# A nanobody against a transcriptional regulator

The binder covers a largely helical patch of its target, a transcriptional regulator, where nonpolar side chains lie among charged and polar ones.

Target sequence: MGISQTLKALADPVRRGILEMLKHGPKSAGEIAQAFELTPATVSYHLSQLKKAGLLIEEKQKNFIYYSLDVTVFEEILAWFQSLGGGNENEKK

Starting nanobody: QLQLVESGGGLVQAGGSMRLSCAASRNIDDDIMGWHRQAPGKQRELVAKIIDDVTIYADSVKGRFTISRDNTKNTVYLQMNSLKVEDTAVYYCAALTLDTSDRYWGQGTQVTVSS

This is the structural model for those sequences.
Amino acid sequence: MGISQTLKALADPVRRGILEMLKHGPKSAGEIAQAFELTPATVSYHLSQLKKAGLLIEEKQKNFIYYSLDVTVFEEILAWFQSLGGGNENEKK
Amino acid sequence: QLQLVESGGGLVQAGGSMRLSCAASRNIDDDIMGWHRQAPGKQRELVAKIIDDVTIYADSVKGRFTISRDNTKNTVYLQMNSLKVEDTAVYYCAALTLDTSDRYWGQGTQVTVSS
């Protein structure tokens, strides 16, 4: 489990903002750059960090790459937090 | 269509505080809202953005400015504390509609910080 890498990726408010944007559907790097007023290099860096953390799905369509959320990592993180005490103590079956 | 109307600007002494408001003509739940500013002779620059509960700030204003929103009033706020002369600018409210990528700007409100 890459919990440390995922937590580091989530610490940056710009990366969290990108994830919030992606809750509303897939977006291209250009749309993300415009929305957050970032250079292509900065957007590429942020998307790389999110992708390495397993938080993004990348899909190529002709000359464009679209990004969407990969929610499976969130399930692992939630399970980890629950194992630390709060969730496990209150879990119902 | 979305119309944005800023208010709350004016003259303030350095070290003072000011709150800007931006009224939207429709629901803004699905918009990225933000504030930009343009000082004389300079390019318009980002000040703050808010998407859902996530806020993003320019380095020059972190710790001094706070963006917030009240979706029941379709209003976005910028609380500006510890104001400096270099904060003098026209402040613009901005919106980006997430499903269309349409961008909207207000007409701007002048903030002048005197020493």

Numbering runs sequentially along each chain rather than by an antibody scheme. Every structure and binding change here is a computed prediction, not a measurement.

Initially, the binder's CDR2 loop lies across the target from Pro13 to Lys23 and reaches Ala35, Phe36 and Glu37. CDR3 meets target residues including Met21, His24 and Gln34. Each mutant is compared with the parent, the best design so far, and its edits are carried forward only where stated.

## Around target Glu20 and His24

Q: If Asp52Tyr goes into the binder, is the complex more or less stable?

A: More stable, by prediction. Asp52 forms a salt bridge with target Lys23 but sits near the negative Glu20. Tyrosine instead lies against target Gly17, Glu20 and Met21, hydrogen bonding to the Glu20 backbone and His24. The pose shifts, separating binder His36 from target Glu37, but charge relief and new contacts plausibly outweigh the losses. This mutant becomes the parent.

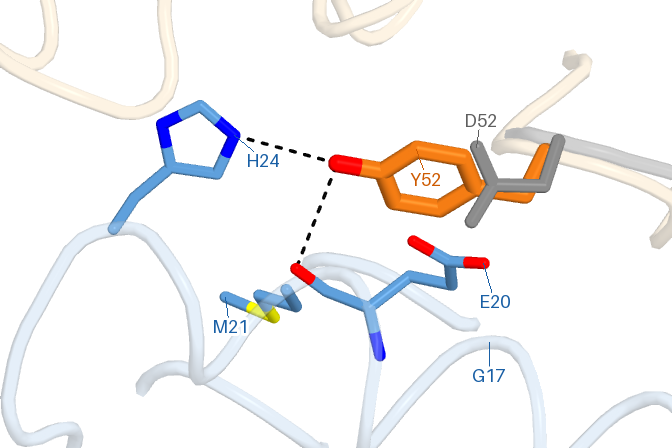
Asp52Tyr, with the old binder laid onto the new pose, shows the old side chain in gray, the new in orange, and target Gly17, Glu20, Met21 and His24 in blue. Dashes in these pictures mark polar contacts in a single prediction; the text goes by what most predictions agree on, which may be fewer bonds.

Q: What do Asp30Arg, Tyr52Ile and Leu98Asp mean for target engagement?

A: Much weaker engagement is predicted. All three parent residues touch target His24, and Tyr52 and Leu98 also cover target Met21. The mutant cannot be placed reliably, so the cost of putting a charge beside that methionine is only a guess.

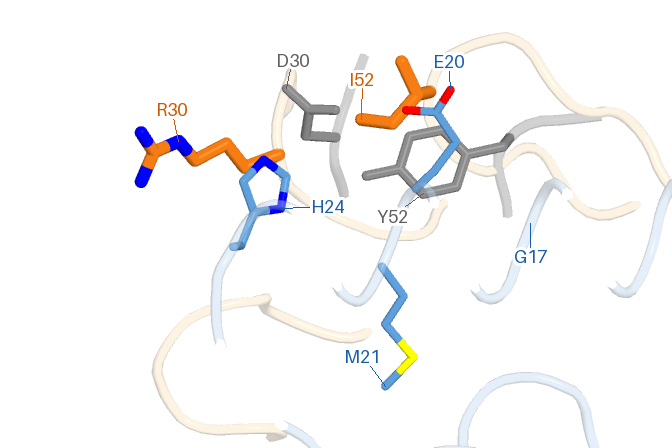
Tyr52Ile and Asp30Arg appear with target Gly17, Glu20, Met21 and His24.

Q: Does Asp99Tyr hurt how the binder sticks?

A: Yes, it is predicted to hurt badly. Tyrosine still touches target His24 but lacks the aspartate's hydrogen bond to it, which may matter in this parent.

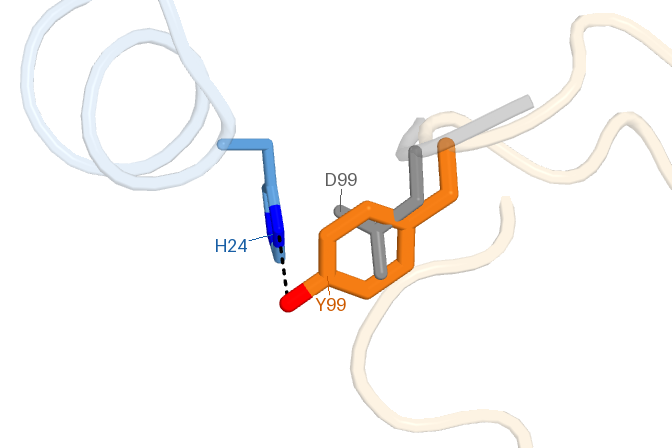
Asp99Tyr appears with target His24.

Q: Do Ile32Leu, Tyr52Ser and Asp99Tyr leave the target bound more firmly than the parent does?

A: Yes, more firmly, as modelled. Leu32 reaches target Phe36 as well as Ala35. Ser52 keeps only contact with target Glu20, and Tyr99 again touches His24 without a hydrogen bond. The pose shifts, restoring the hydrogen bond from binder His36 to target Glu37.

All three edits enter the parent. Asp99Tyr is harmful alone, so its companions apparently offset or remove its cost.

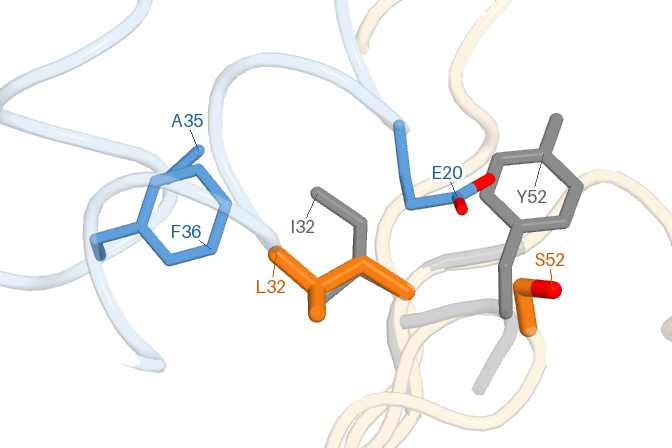
Tyr52Ser and Ile32Leu appear with target Glu20, Ala35 and Phe36, the old binder laid onto the new pose.

Q: With Leu32Ile, Ser52Tyr and Tyr99Ser, is the complex more or less stable?

A: Far less stable, by prediction. Ile32 misses target Phe36 and Ser99 only grazes His24, although Tyr52 hydrogen bonds to that histidine. The pose shifts, and binder His36 loses its bond to target Glu37. Tyrosine's earlier advantage over aspartate at 52 need not make it the best choice in every setting.

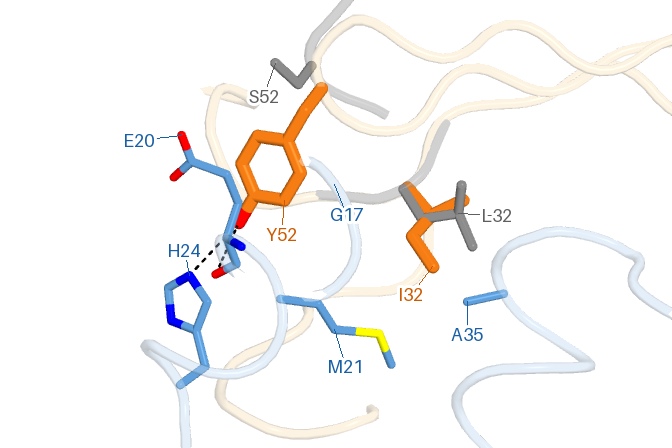
Ser52Tyr and Leu32Ile appear with target Gly17, Glu20, Met21, His24 and Ala35, the old binder laid onto the new pose.

## From target Glu20 across to Glu37

Q: How do Leu32Tyr and Lys49Tyr affect target engagement?

A: Expect much weaker engagement. In the parent, both residues touch target Phe36, while Lys49 hydrogen bonds to the Ala35 backbone and pairs with Glu37. No dependable pose emerges for the mutant. Lost charge and crowding by two rings are both possible causes.

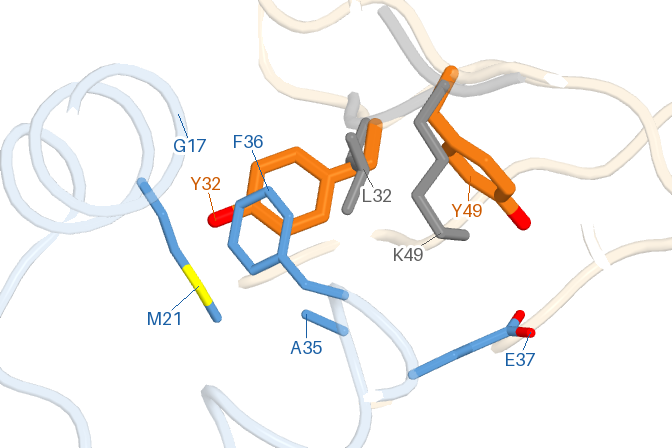
Leu32Tyr and Lys49Tyr are laid onto the parent's pose beside target Gly17, Met21, Ala35, Phe36 and Glu37.

Q: Does Ser52Asp hurt the binder's hold?

A: Yes, the predicted harm is large. Both side chains touch target Glu20, but aspartate brings a like charge close to it while regaining the salt bridge to target Lys23. Aspartate now trails both tyrosine and serine in single-edit comparisons, suggesting that the repulsion outweighs the bridge.

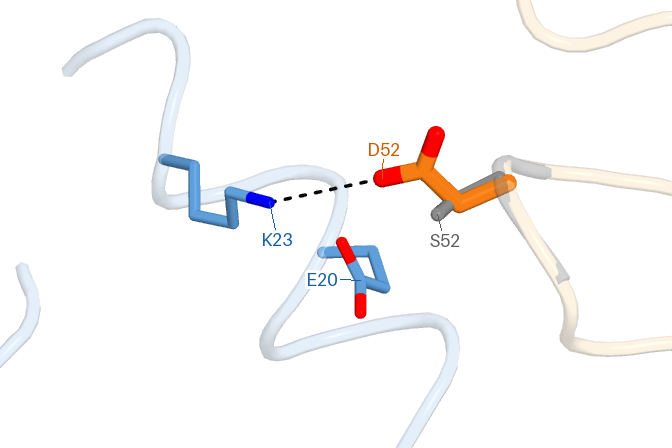
Ser52Asp appears with target Glu20 and Lys23.

Q: Is the target held more firmly with Leu96Tyr and Thr97Asp?

A: Yes, more firmly, by prediction. Leu96 touches only target Ala35, whereas tyrosine spans Met21, Gln34 and Ala35. Binder Arg103 also regains a salt bridge to target Glu37. Position 97 makes no lasting contact before or after, so the ring's reach is an attractive explanation, though neither edit is tested alone. Both enter the parent.

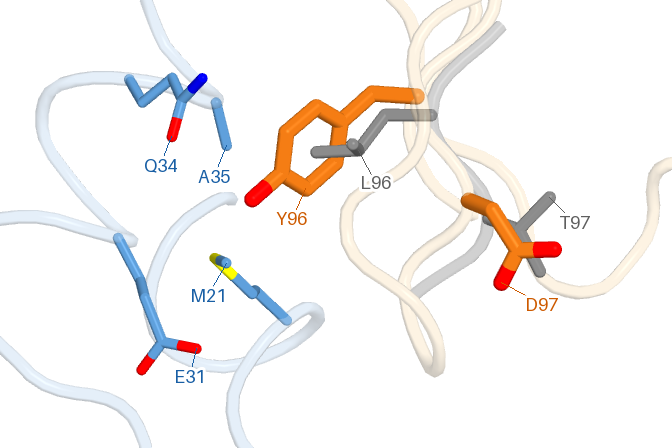
Leu96Tyr and Thr97Asp appear with target Met21, Glu31, Gln34 and Ala35.

Q: Do Asp30Gly, Lys49His and Tyr96Phe make the complex more or less stable?

A: Far less stable, as computed. The edits remove the side chain that hydrogen bonds to target His24, the lysine that pairs with target Glu37, and the hydroxyl at 96. Histidine is shorter than lysine and mostly neutral, but without a trustworthy pose the cause stays open.

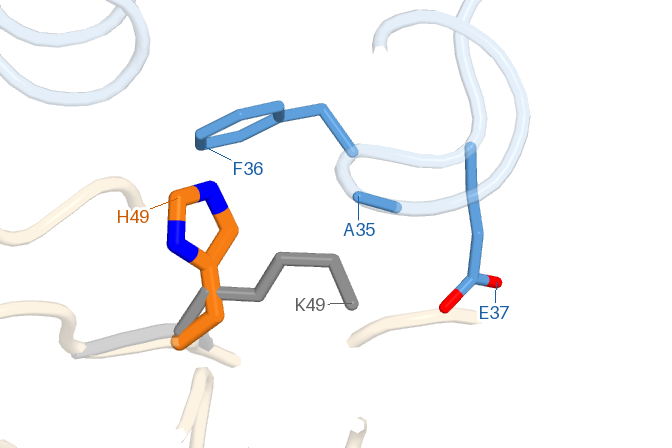
Lys49His is laid onto the parent's pose beside target Ala35, Phe36 and Glu37.

Q: What follows for engagement from Lys49Met, Leu98Gly and Tyr99His?

A: Much weaker engagement is expected. Methionine cannot form a salt bridge with target Glu37, glycine has no side chain to cover Met21 and His24, and position 99 offers His24 a smaller ring. These are chemical inferences, since the mutant's placement is uncertain.

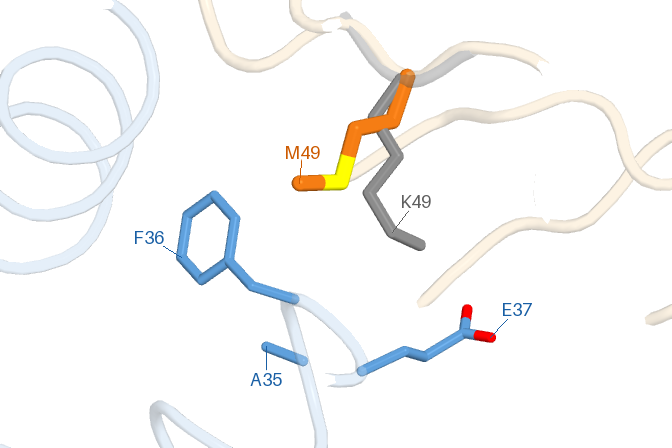
Lys49Met is laid onto the parent's pose beside target Ala35, Phe36 and Glu37.

Q: Do Ser52Ala and Tyr96Thr hurt how the binder sticks?

A: Yes, they are predicted to hurt. Alanine keeps the contact with target Glu20, but threonine loses Met21 and Gln34 and scarcely reaches Ala35. Target Glu37 loses its hydrogen bond with binder His36 and its salt bridge with Lys49. A new bond from binder Ser101 to target Glu31 apparently fails to compensate.

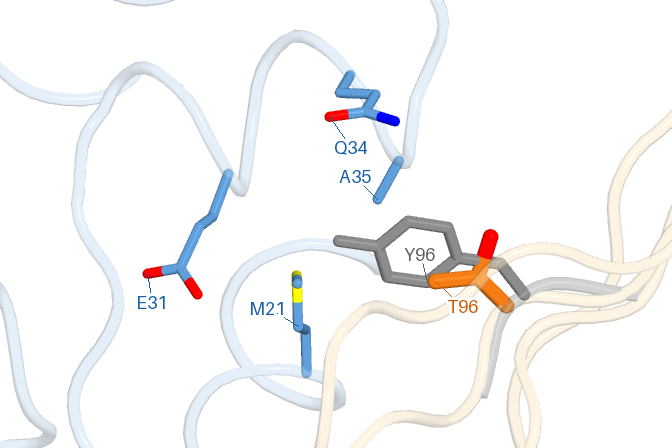
Tyr96Thr appears with target Met21, Glu31, Gln34 and Ala35.

## The target helices bearing Gly17 and Phe36

Q: Does Val54Tyr leave the target bound more firmly?

A: No, far less firmly, as modelled. Valine nestles against target Pro13, Arg16 and Gly17. A glycine lets a partner approach the helix backbone closely, so tyrosine may be too large here, though there is no reliable pose to confirm it.

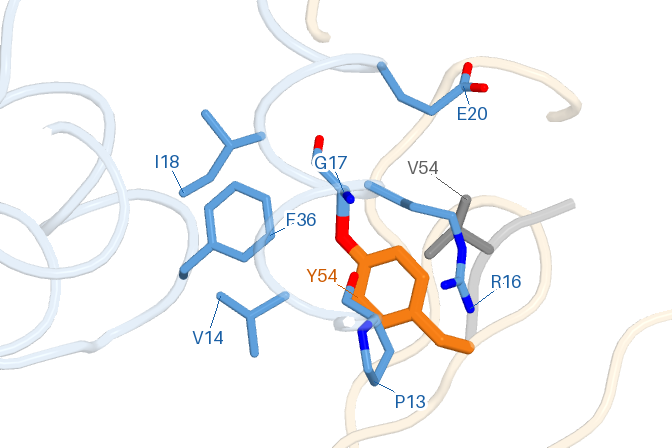
Val54Tyr appears with target residues including Pro13, Arg16, Gly17 and Glu20.

Q: If Leu32Trp, Ser52Asp and Tyr96Phe go in, is the complex more or less stable?

A: Far less stable, by prediction, with no convincing pose. Ser52Asp, beside target Glu20, is already harmful alone. Tryptophan may also crowd target Ala35 and Phe36, where leucine fits. The effect of phenylalanine cannot be separated out.

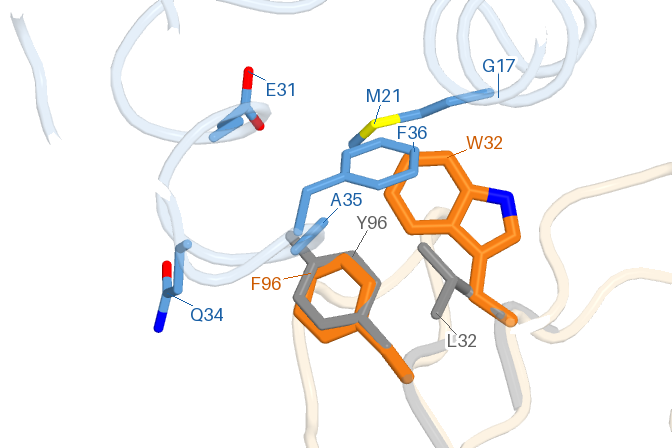
Leu32Trp and Tyr96Phe are laid onto the parent's pose beside target residues including Met21, Gln34, Ala35 and Phe36.

Q: What do Leu32Ser, Lys49His and Tyr96Met do to engagement?

A: Predicted engagement is much weaker. Ser32 loses steady contact with target Ala35 and Phe36. His49 still touches Phe36 but gives up lysine's bonds to Ala35 and Glu37, and Met96 keeps target Gln34 and Ala35 but misses Met21. Any of these losses could contribute.

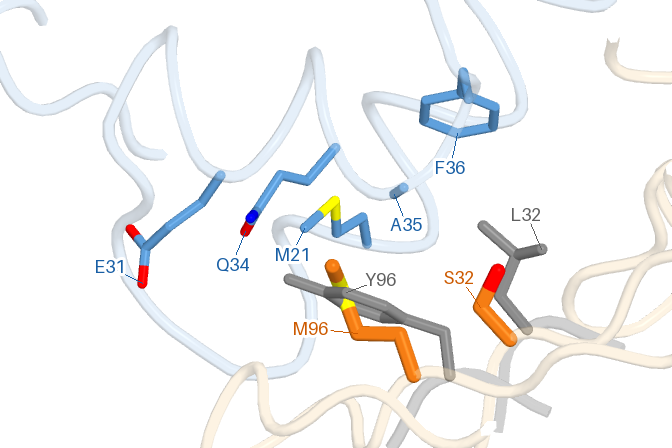
Tyr96Met and Leu32Ser appear with target Met21, Glu31, Gln34, Ala35 and Phe36.

Q: Do Leu32Pro, Ser52Asp and Tyr99His hurt the binder's hold?

A: Yes, severe harm is predicted. The mutant has no credible placement to explain it. Aspartate presumably repels target Glu20 again, while proline could distort CDR1 and histidine could alter the contact with target His24.

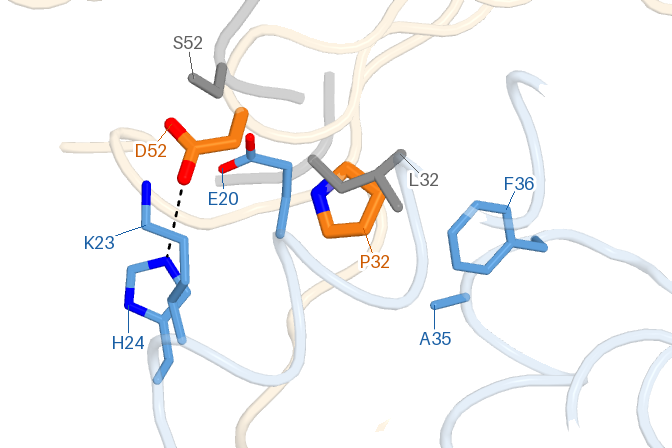
Ser52Asp and Leu32Pro appear with target Glu20, Lys23, His24, Ala35 and Phe36.

Q: Is the target bound more firmly with Ile56Met, Tyr96Leu and Tyr99Ser?

A: No, less firmly, as computed. Methionine preserves the contacts with target Pro13, Val14 and Phe36. However, Leu96 reaches only target Ala35, Ser99 lets go of His24, and binder Arg103 loses its salt bridge to target Glu37. The contacts point toward the smaller CDR3 side chains without clearing Ile56Met.

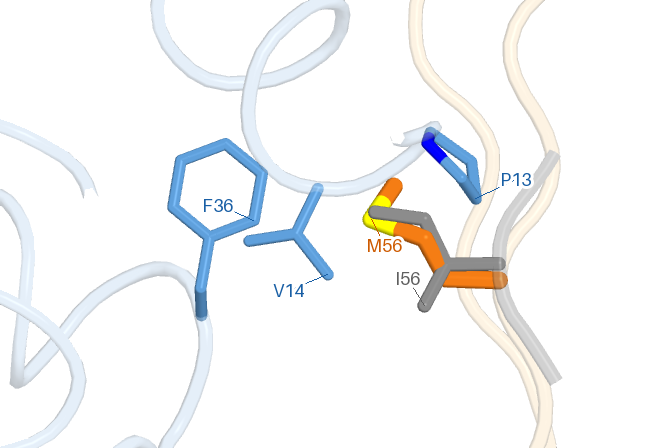
Ile56Met appears with target Pro13, Val14 and Phe36.

Q: With Ile51Phe, Ser52Met and Leu98Ile, is the complex more or less stable?

A: Far less stable, by prediction. Position 51 loses target Gly17 and position 98 loses target Met21, while Met52 still touches Glu20. Binder Tyr99 gains a hydrogen bond to target His24, but Asp30 loses its own, and binder Lys49 releases the target's Ala35 backbone. The altered shapes may be disturbing neighboring polar contacts.

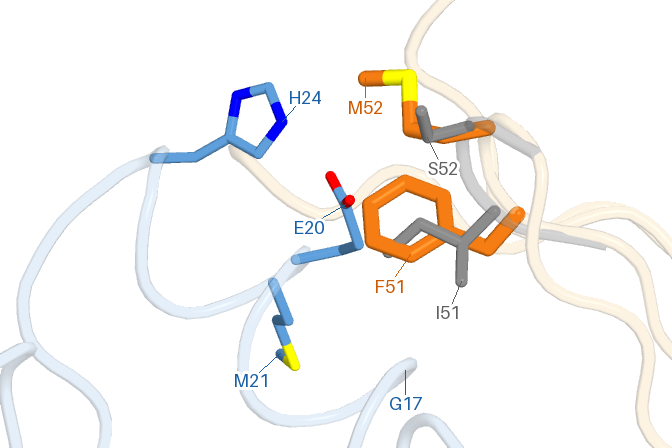
Ile51Phe and Ser52Met appear with target Gly17, Glu20, Met21 and His24.

## The whole interface

The best design carries Ile32Leu, Asp52Ser, Leu96Tyr, Thr97Asp and Asp99Tyr. It is predicted to bind far better than the start, with a confidently modelled interface.

Final nanobody: QLQLVESGGGLVQAGGSMRLSCAASRNIDDDLMGWHRQAPGKQRELVAKIISDVTIYADSVKGRFTISRDNTKNTVYLQMNSLKVEDTAVYYCAAYDLYTSDRYWGQGTQVTVSS

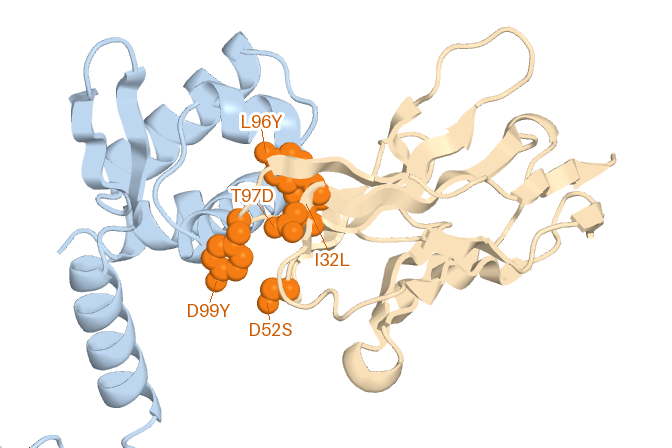
The final complex shows the target in pale blue and the binder in pale orange, with side chains that differ from the start as orange spheres.

The predictions favor a nonpolar center with well-matched polar contacts around it. Binder Ile51, Val54 and Ile56 line the helix around target Gly17, Leu32 meets target Ala35 and Phe36, and Tyr96 and Leu98 cover target Met21. Aliphatic side chains appear to suit most of these positions, while 96 seems to reward a ring's reach. Tyrosine at 54 is strongly disfavored.

At target Glu37, the favored design offers positive Lys49 and Arg103 and a hydrogen bond from framework His36. Every mutant replacing Lys49 fares far worse, although each has other edits too. Target His24 is met by binder Asp30, Leu98 and Tyr99, but that tyrosine succeeds only in combination and should not be copied alone.

At position 52, the predictions favor a neutral side chain, serine in the best design. Avoid aspartate beside target Glu20, even though it offers a salt bridge to Lys23.